# Designing a minibinder for the sporulation protein YabP

The starting design is a 93-residue minibinder that lays its second and third strands against sporulation protein YabP from a Clostridiales bacterium.

Target sequence, possibly one domain of the protein: MQEMNVKHTVLIEQRKNITVSGVESVVAFSEVKITLALIGGEKMYVAGSGLKITAFSKSSGAFTAEGSVTGVSYGGKSFAARLFK

Starting binder: SKNYSLSFYLNGGKGSKSLSKKDIEKIADKAIKELLPNAKIKIKKEDREKLIKFLEKLAKSGKKYKVVIQVVIDPDSNGEDYYIFLSGKEVLN

The two are predicted to dock like this:
Amino acid sequence: MQEMNVKHTVLIEQRKNITVSGVESVVAFSEVKITLALIGGEKMYVAGSGLKITAFSKSSGAFTAEGSVTGVSYGGKSFAARLFK
Amino acid sequence: SKNYSLSFYLNGGKGSKSLSKKDIEKIADKAIKELLPNAKIKIKKEDREKLIKFLEKLAKSGKKYKVVIQVVIDPDSNGEDYYIFLSGKEVLN
């Protein structure tokens, strides 16, 4: 029996459009940084300028944004969590 | 899919020139009207209160902000659900 994995994909087109699947929610929004909570609990960060969210559906987990996309990164535990390790 | 975006500047002021709660409510309602000009989407009461609280927090700091409001229709909701996103970035003059 093959284990089902939570599907997560990222597509960046022309450094202008970003499409992300497997998104549970949009945690924070600004024109330079978008923070996403992924299904499974991990955070994902979209860095850029002039960012605008163009679509989001909680039921499908689909997210799109446009602008000038300069980077994508993952993770980041709270500062308090690091102190207890 | 449909999305709506509005940006504007908010000056918090200081002392006797600071924005009152009533002033903030007027700003929020004007922004909603400008954001959704033909009333196709009715903003929920809780989302209006969220916007007001957000603007109050920015105004109390006494700094100037660029505020961005987005309303994004959930394409899987047949036009009935939406998400609201708020940001404020301090503007240094």
């Amino acid at each position: 029996m093959q284990e089902m994995n939570v599907k997560h994909t990222v597509l960046i087109e022309q450094r202008k459009n970003i499409t992300v699947s497997g998104v549970e929610s949009v945690v924070a929004f600004s024109e330079v940084k978008i923070t996403l909570a992924l299904i499974g609990g991990e955070k994902m960060y979209v860095a850029g300028s002039g960012l605008k969210i163009t679509a989001f559906s909680k039921s499908s987990g689909a997210f799109t944004a446009e602008g000038s996309v300069t980077g994508v990164s993952y993770g980041g535990k709270s500062f308090a969590a690091r102190l207890f390790k | 899919s449909k999305n709506y975006s509005l940006s504007f500047y908010l000056n918090g002021g200081k002392g006797s020139k600071s924005l009152s709660k009533k002033d903030i409510e007027k700003i929020a309602d004007k922004a909603i009207k400008e954001l959704l000009p033909n009333a196709k989407i009715k903003i929920k009461k809780e989302d209006r209160e969220k916007l007001i609280k957000f603007l109050e927090k920015l105004a109390k700091s006494g700094k100037k902000y660029k505020v961005v409001i987005q309303v994004v229709i959930d394409p899987d909701s047949n036009g009935e659900d939406y998400y609201i996103f708020l940001s404020g970035k301090e503007v240094l003059n």

All structures and binding effects here are computational predictions, not laboratory measurements.

On the binder's strand 2, Lys66 forms a salt bridge with target Glu31, while Val68 and Gln70 rest on target Phe29. Gln70 also hydrogen-bonds to the backbone of target Ile53, and Val72 lies against target Ile53 and Ala55. In the following loop, Pro75 and Asp76 meet target Ser57. On strand 3, Tyr83 contacts target Phe56 and Lys58, Phe85 covers target Val26, Phe29 and Ile53, and Ser87 sits against target Phe29 and Ser30.

Each variant is made from, and compared with, the best design so far.

## Strand 2 and its neighbours

Would Q70N/K89L leave the binder holding the target any differently? Prediction: yes, far more weakly. Both changes remove a long polar side chain, one central and one just grazing target Val32. No reliable bound arrangement emerges, and neither change can be blamed individually.

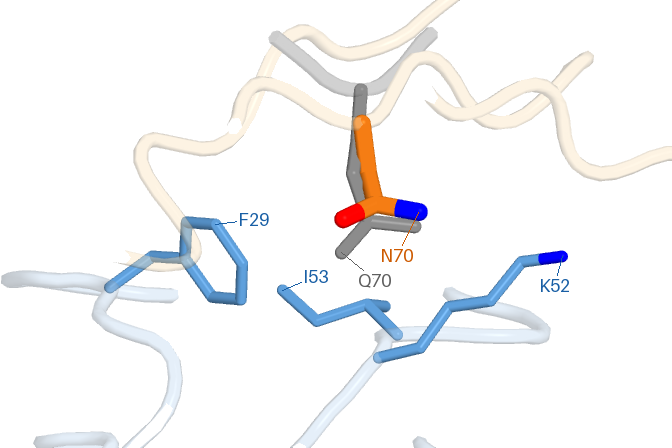
Q70N laid onto the earlier design's pose near target Phe29, Lys52 and Ile53, with the old side chain gray, the new one orange and target residues blue. Here and below, any dashes link polar atoms that lie close in one sampled model; only those that persist from model to model count as bonds in the text.

Could V68T weaken the interaction? Prediction: yes, severely. Threonine trades one of valine's methyl groups for a hydroxyl beside target Phe29 and Glu31, and the binder finds no settled position. In this setting, the nonpolar contact may be needed.

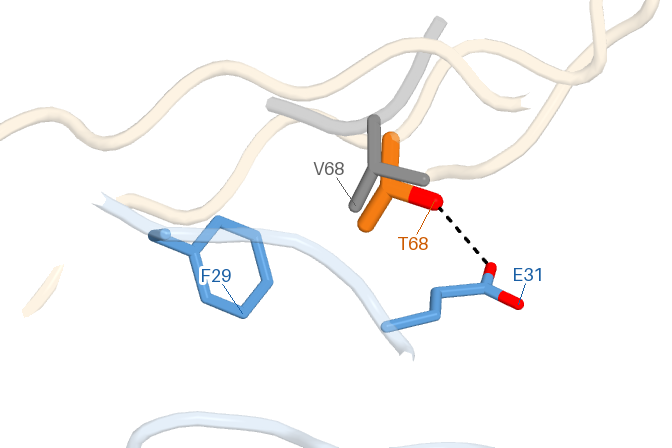
V68T beside target Phe29 and Glu31.

Does binding survive Q70N/S87G intact? Prediction: yes, and it improves. Asn70 keeps glutamine's contacts with target Phe29, Lys52 and Ile53, including the backbone hydrogen bond, while Gly87 largely gives up serine's contacts. Binder Asn3 and Val72 now reach target Thr54, and Lys66 nestles against target Glu31. The smaller residues may together allow a closer fit. Both are carried forward.

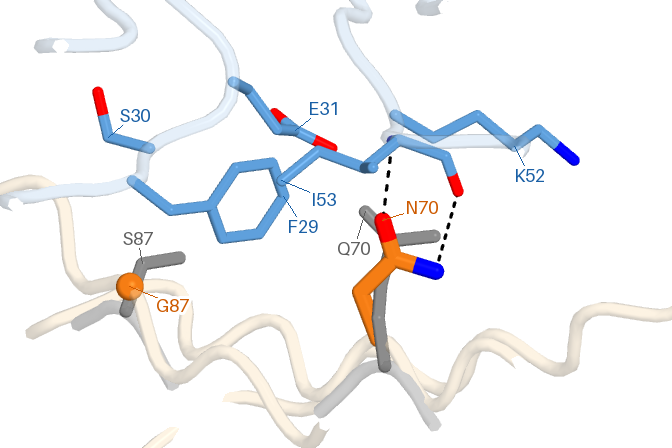
Q70N/S87G with target Phe29, Ser30, Glu31, Lys52 and Ile53.

Is V68Y/N70Q deleterious to binding? Prediction: yes, highly. Both changes enlarge side chains resting on target Phe29, and no dependable complex is found. Crowding is a plausible cause.

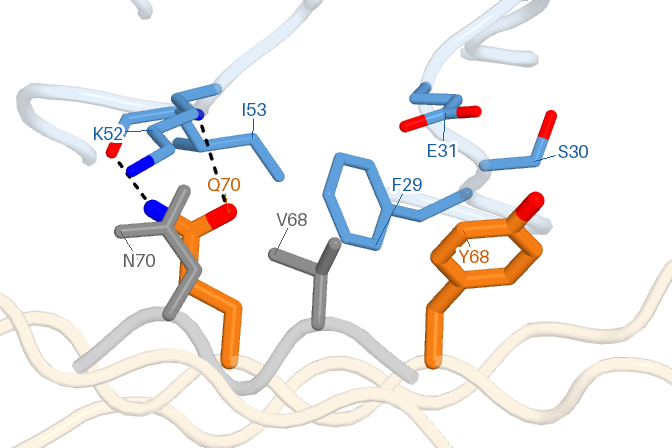
V68Y/N70Q with target Phe29, Ser30, Glu31, Lys52 and Ile53.

Could you say whether V68T is favourable in the present design? Prediction: yes, favourable. Thr68 stays on target Phe29 but lets go of Glu31, which binder Lys89 now engages in a salt bridge. The same change was very harmful before Q70N/S87G, so its effect depends on its surroundings. Thr68 is kept.

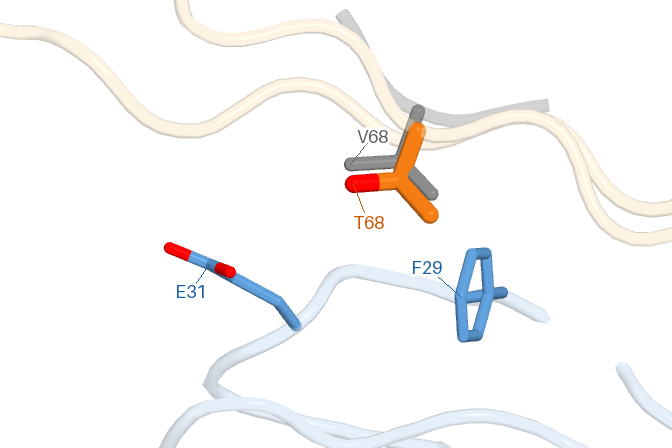
V68T next to target Phe29 and Glu31.

## Strand 3 and the surrounding contacts

Is Y83F/G88A worth making? Prediction: probably, as binding improves. Phe83 lies against target Phe56 as tyrosine did. The starting hydrogen bond from position 83 to target Lys58 was already absent, so the hydroxyl may have been dispensable. Ala88, like glycine, only skims target Phe29 and Ser30, though it may steady the strand. The contacts do not explain the gain. Both changes are kept.

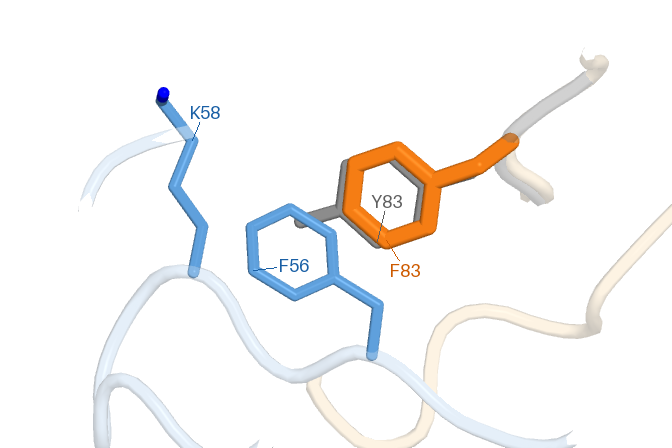
Y83F near target Phe56 and Lys58.

Would N70Q/K89E alter how the binder holds the target? Prediction: yes, it holds far more weakly. Gln70 retains asparagine's contacts, but Glu89 loses the salt bridge to target Glu31 and puts a like charge nearby. Binder Ser7 gains a hydrogen bond to Glu31, while Val72 leaves target Thr54. Charge reversal is a likely contributor, although it is not tested alone.

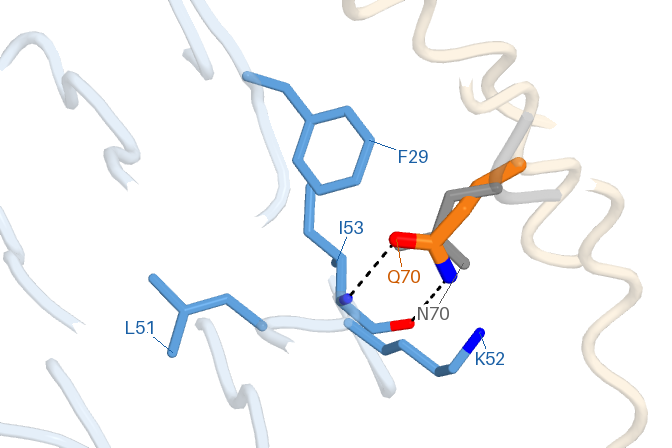
N70Q with target Phe29, Leu51, Lys52 and Ile53.

Could S5K/N70L weaken the interaction? Prediction: yes, greatly. No convincing bound structure remains. Binder Ser5 lay against target Lys52, where another lysine could be repelled, and a leucine side chain cannot hydrogen-bond to the backbone of target Ile53. Either could account for the loss.

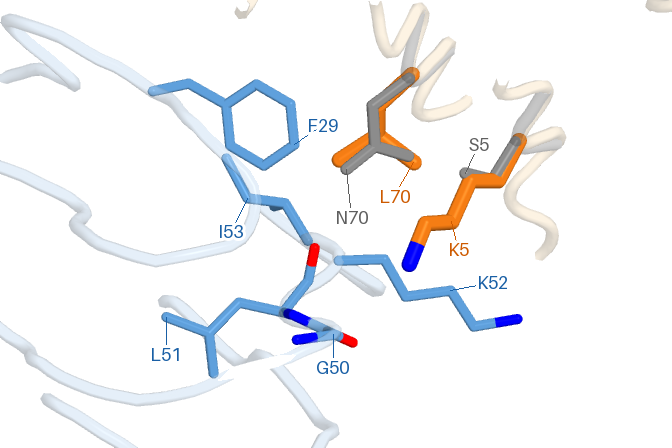
S5K/N70L laid onto the earlier pose, with target Phe29, Gly50, Leu51, Lys52 and Ile53.

## The patch around target Phe29 and Ile53

Does binding survive F85D intact? Prediction: no, it weakens drastically. The binder's ring covered target Val26, Phe29 and Ile53, and with aspartate there is no reliable placement. This single change suggests that the greasy patch poorly tolerates a small, charged partner.

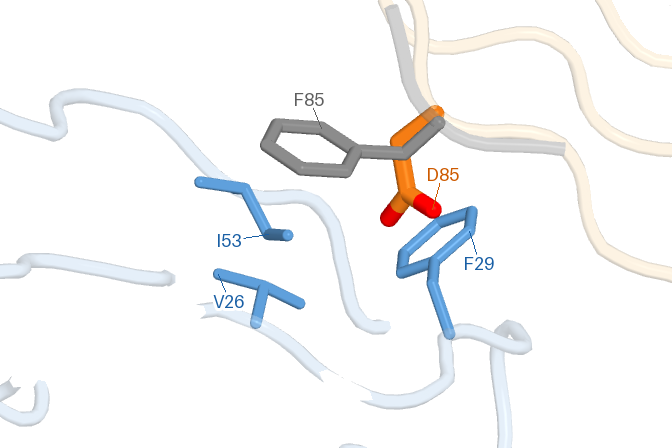
F85D laid onto the earlier pose, with target Val26, Phe29 and Ile53.

Is T68H/F85V deleterious? Prediction: yes, strongly. Both original residues touched target Phe29, and the variant has no well-defined binding position. Histidine may crowd one spot while valine underfills the other.

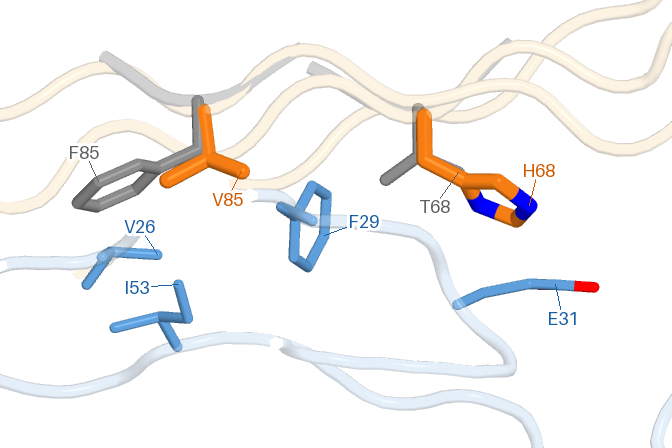
T68H/F85V laid onto the earlier pose, with target Val26, Phe29, Glu31 and Ile53.

Could you say whether N70Y/D76K favours binding? Prediction: no, it is very unfavourable. A bulky ring replaces the amide bonded to target Ile53, and a positive charge replaces the carboxylate that hydrogen-bonded to target Ser57 and Ser59. The complex becomes uncertain, perhaps because both polar anchors are disturbed.

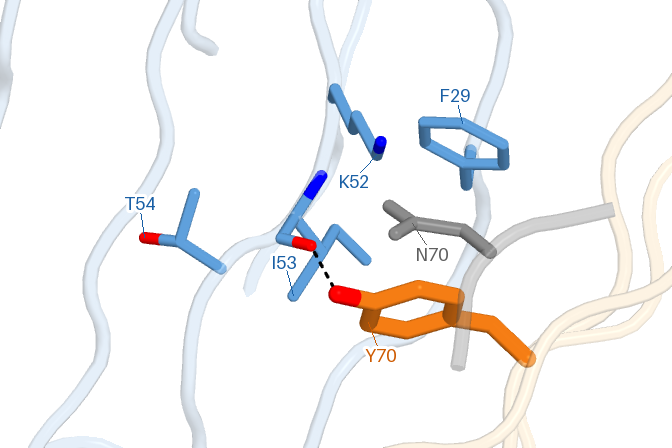
N70Y with target Phe29, Lys52, Ile53 and Thr54.

Is L86A worth making? Prediction: probably not, as binding falls. Leucine and alanine both only brush target Phe29, so direct contacts offer no explanation. Leu86 may instead support the binder's own fold.

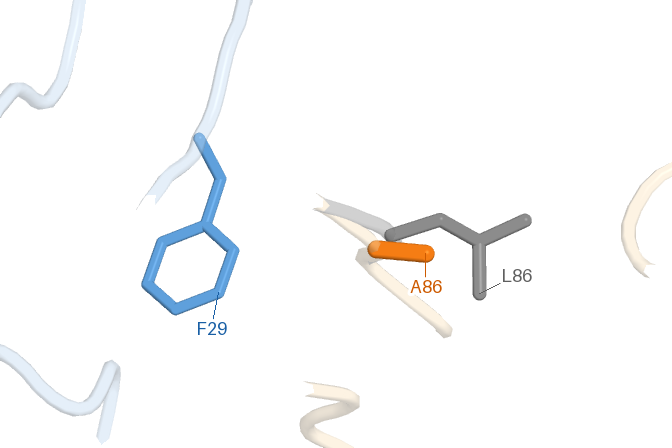
L86A near target Phe29.

Would V72I/L86F make any difference to binding? Prediction: yes, it becomes weaker. Ile72 meets target Ile53, Thr54 and Ala55 just as valine did, and Phe86 remains marginal to target Phe29. The added bulk brings no new partners, and the cause of the decline is unclear.

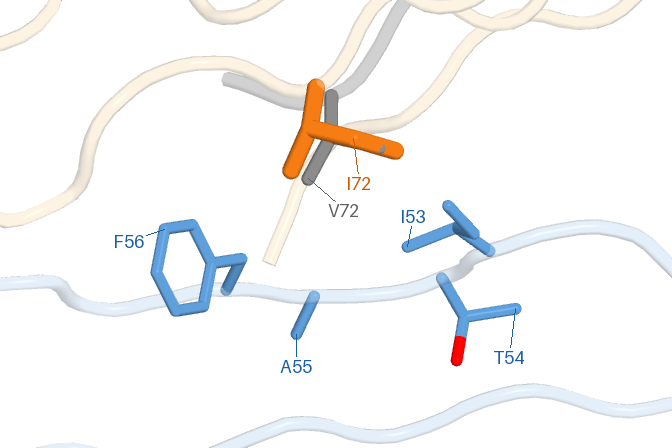
V72I with target Ile53, Thr54, Ala55 and Phe56.

Could D76E/F85L weaken the interaction? Prediction: yes, sharply. Although both changes are conservative, no trustworthy complex results. Glutamate may overreach target Ser57 and Ser59, and leucine lacks the broad, flat face that covered the target's nonpolar patch.

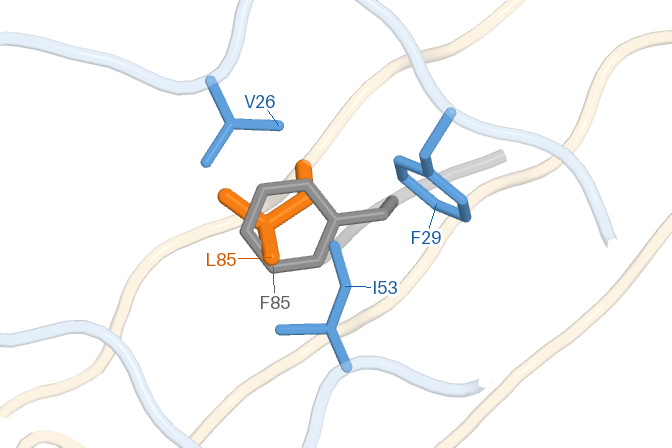
F85L with target Val26, Phe29 and Ile53.

Does binding survive G87F intact? Prediction: no, it drops steeply. Gly87 made only glancing contact with target Phe29 and Ser30, yet a ring here leaves the binder without a settled position. There is probably little room at this spot.

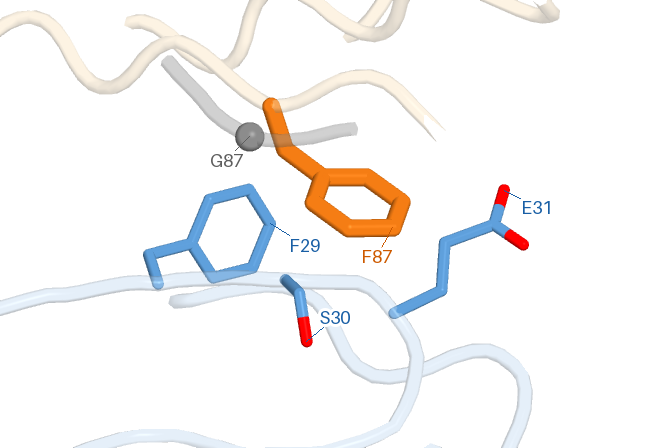
G87F with target Phe29, Ser30 and Glu31.

Is S1N/F85H deleterious? Prediction: yes, very. His85 still touches target Val26, Phe29 and Ile53, but Asn1 loses serine's faint contact with target Thr54 and Ala55. Binder Asn70 also slips off target Lys52, and Val72 off Thr54. A smaller, more polar ring may suit the patch poorly despite reaching the same residues.

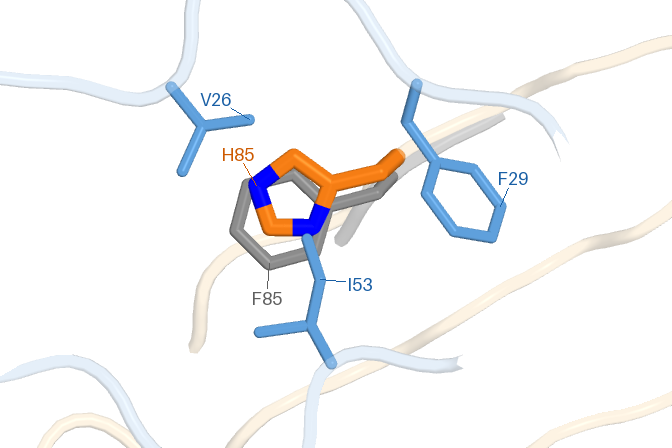
F85H with target Val26, Phe29 and Ile53.

Could you say whether N3H/F85V is favourable? Prediction: no, markedly unfavourable. Binder Asn3 had rested on target Thr54 and Phe85 on the nonpolar patch, and the variant yields no dependable placement. Losing the ring is the likelier cause, since every replacement of Phe85 tried fares badly, though histidine may contribute.

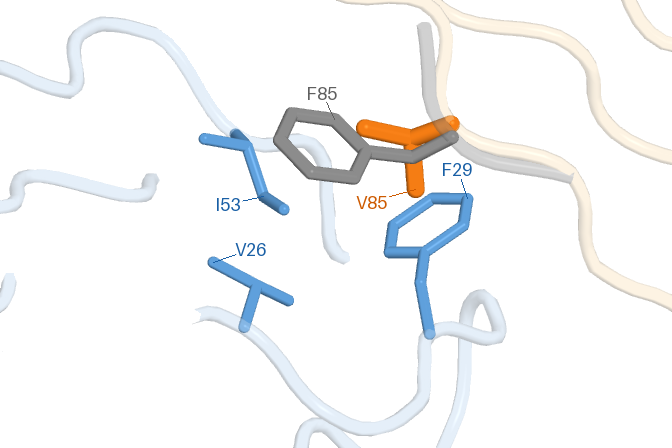
F85V laid onto the earlier pose, with target Val26, Phe29 and Ile53.

## What this target wants from a binder

The best design overall carries V68T/Q70N/Y83F/S87G/G88A. It is predicted to bind far better than the start, with a confidently modelled interface.

Final binder: SKNYSLSFYLNGGKGSKSLSKKDIEKIADKAIKELLPNAKIKIKKEDREKLIKFLEKLAKSGKKYKVTINVVIDPDSNGEDYFIFLGAKEVLN

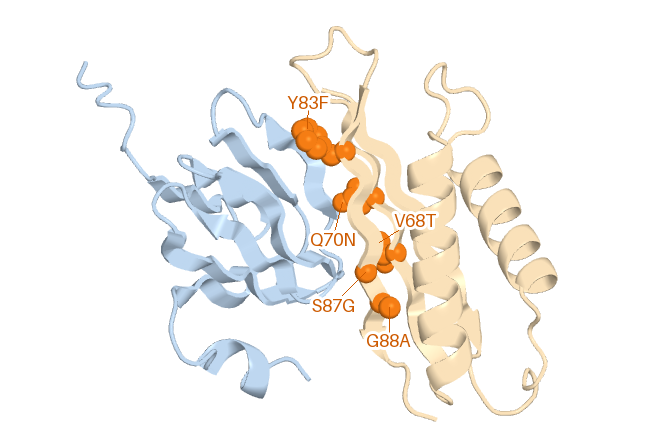
The final complex, with the target pale blue, the binder pale orange and side chains that differ from the start as orange spheres.

The predictions favour a nonpolar aromatic ring at binder position 85, covering target Val26, Phe29 and Ile53, with Phe83 against target Phe56. Nearby, they favour compact residues: Asn70 hydrogen-bonded to the target's Ile53 backbone, Val72 along target Ile53 to Ala55, and glycine at position 87. Threonine at 68 helps once Asn70 and Gly87 are present.

Around this centre, the favoured design pairs Lys66 and Lys89 with target Glu31, and Asp76 with target Ser57 and Ser59, though none of these binder residues is changed on its own. Leu86 is worth retaining despite its minimal target contact.

The predictions argue most directly against a negative charge at binder position 85 and a large ring at 87. Combined changes also caution against smaller or more polar residues at 85, bulk at 68 or 70, and an acidic residue facing target Glu31.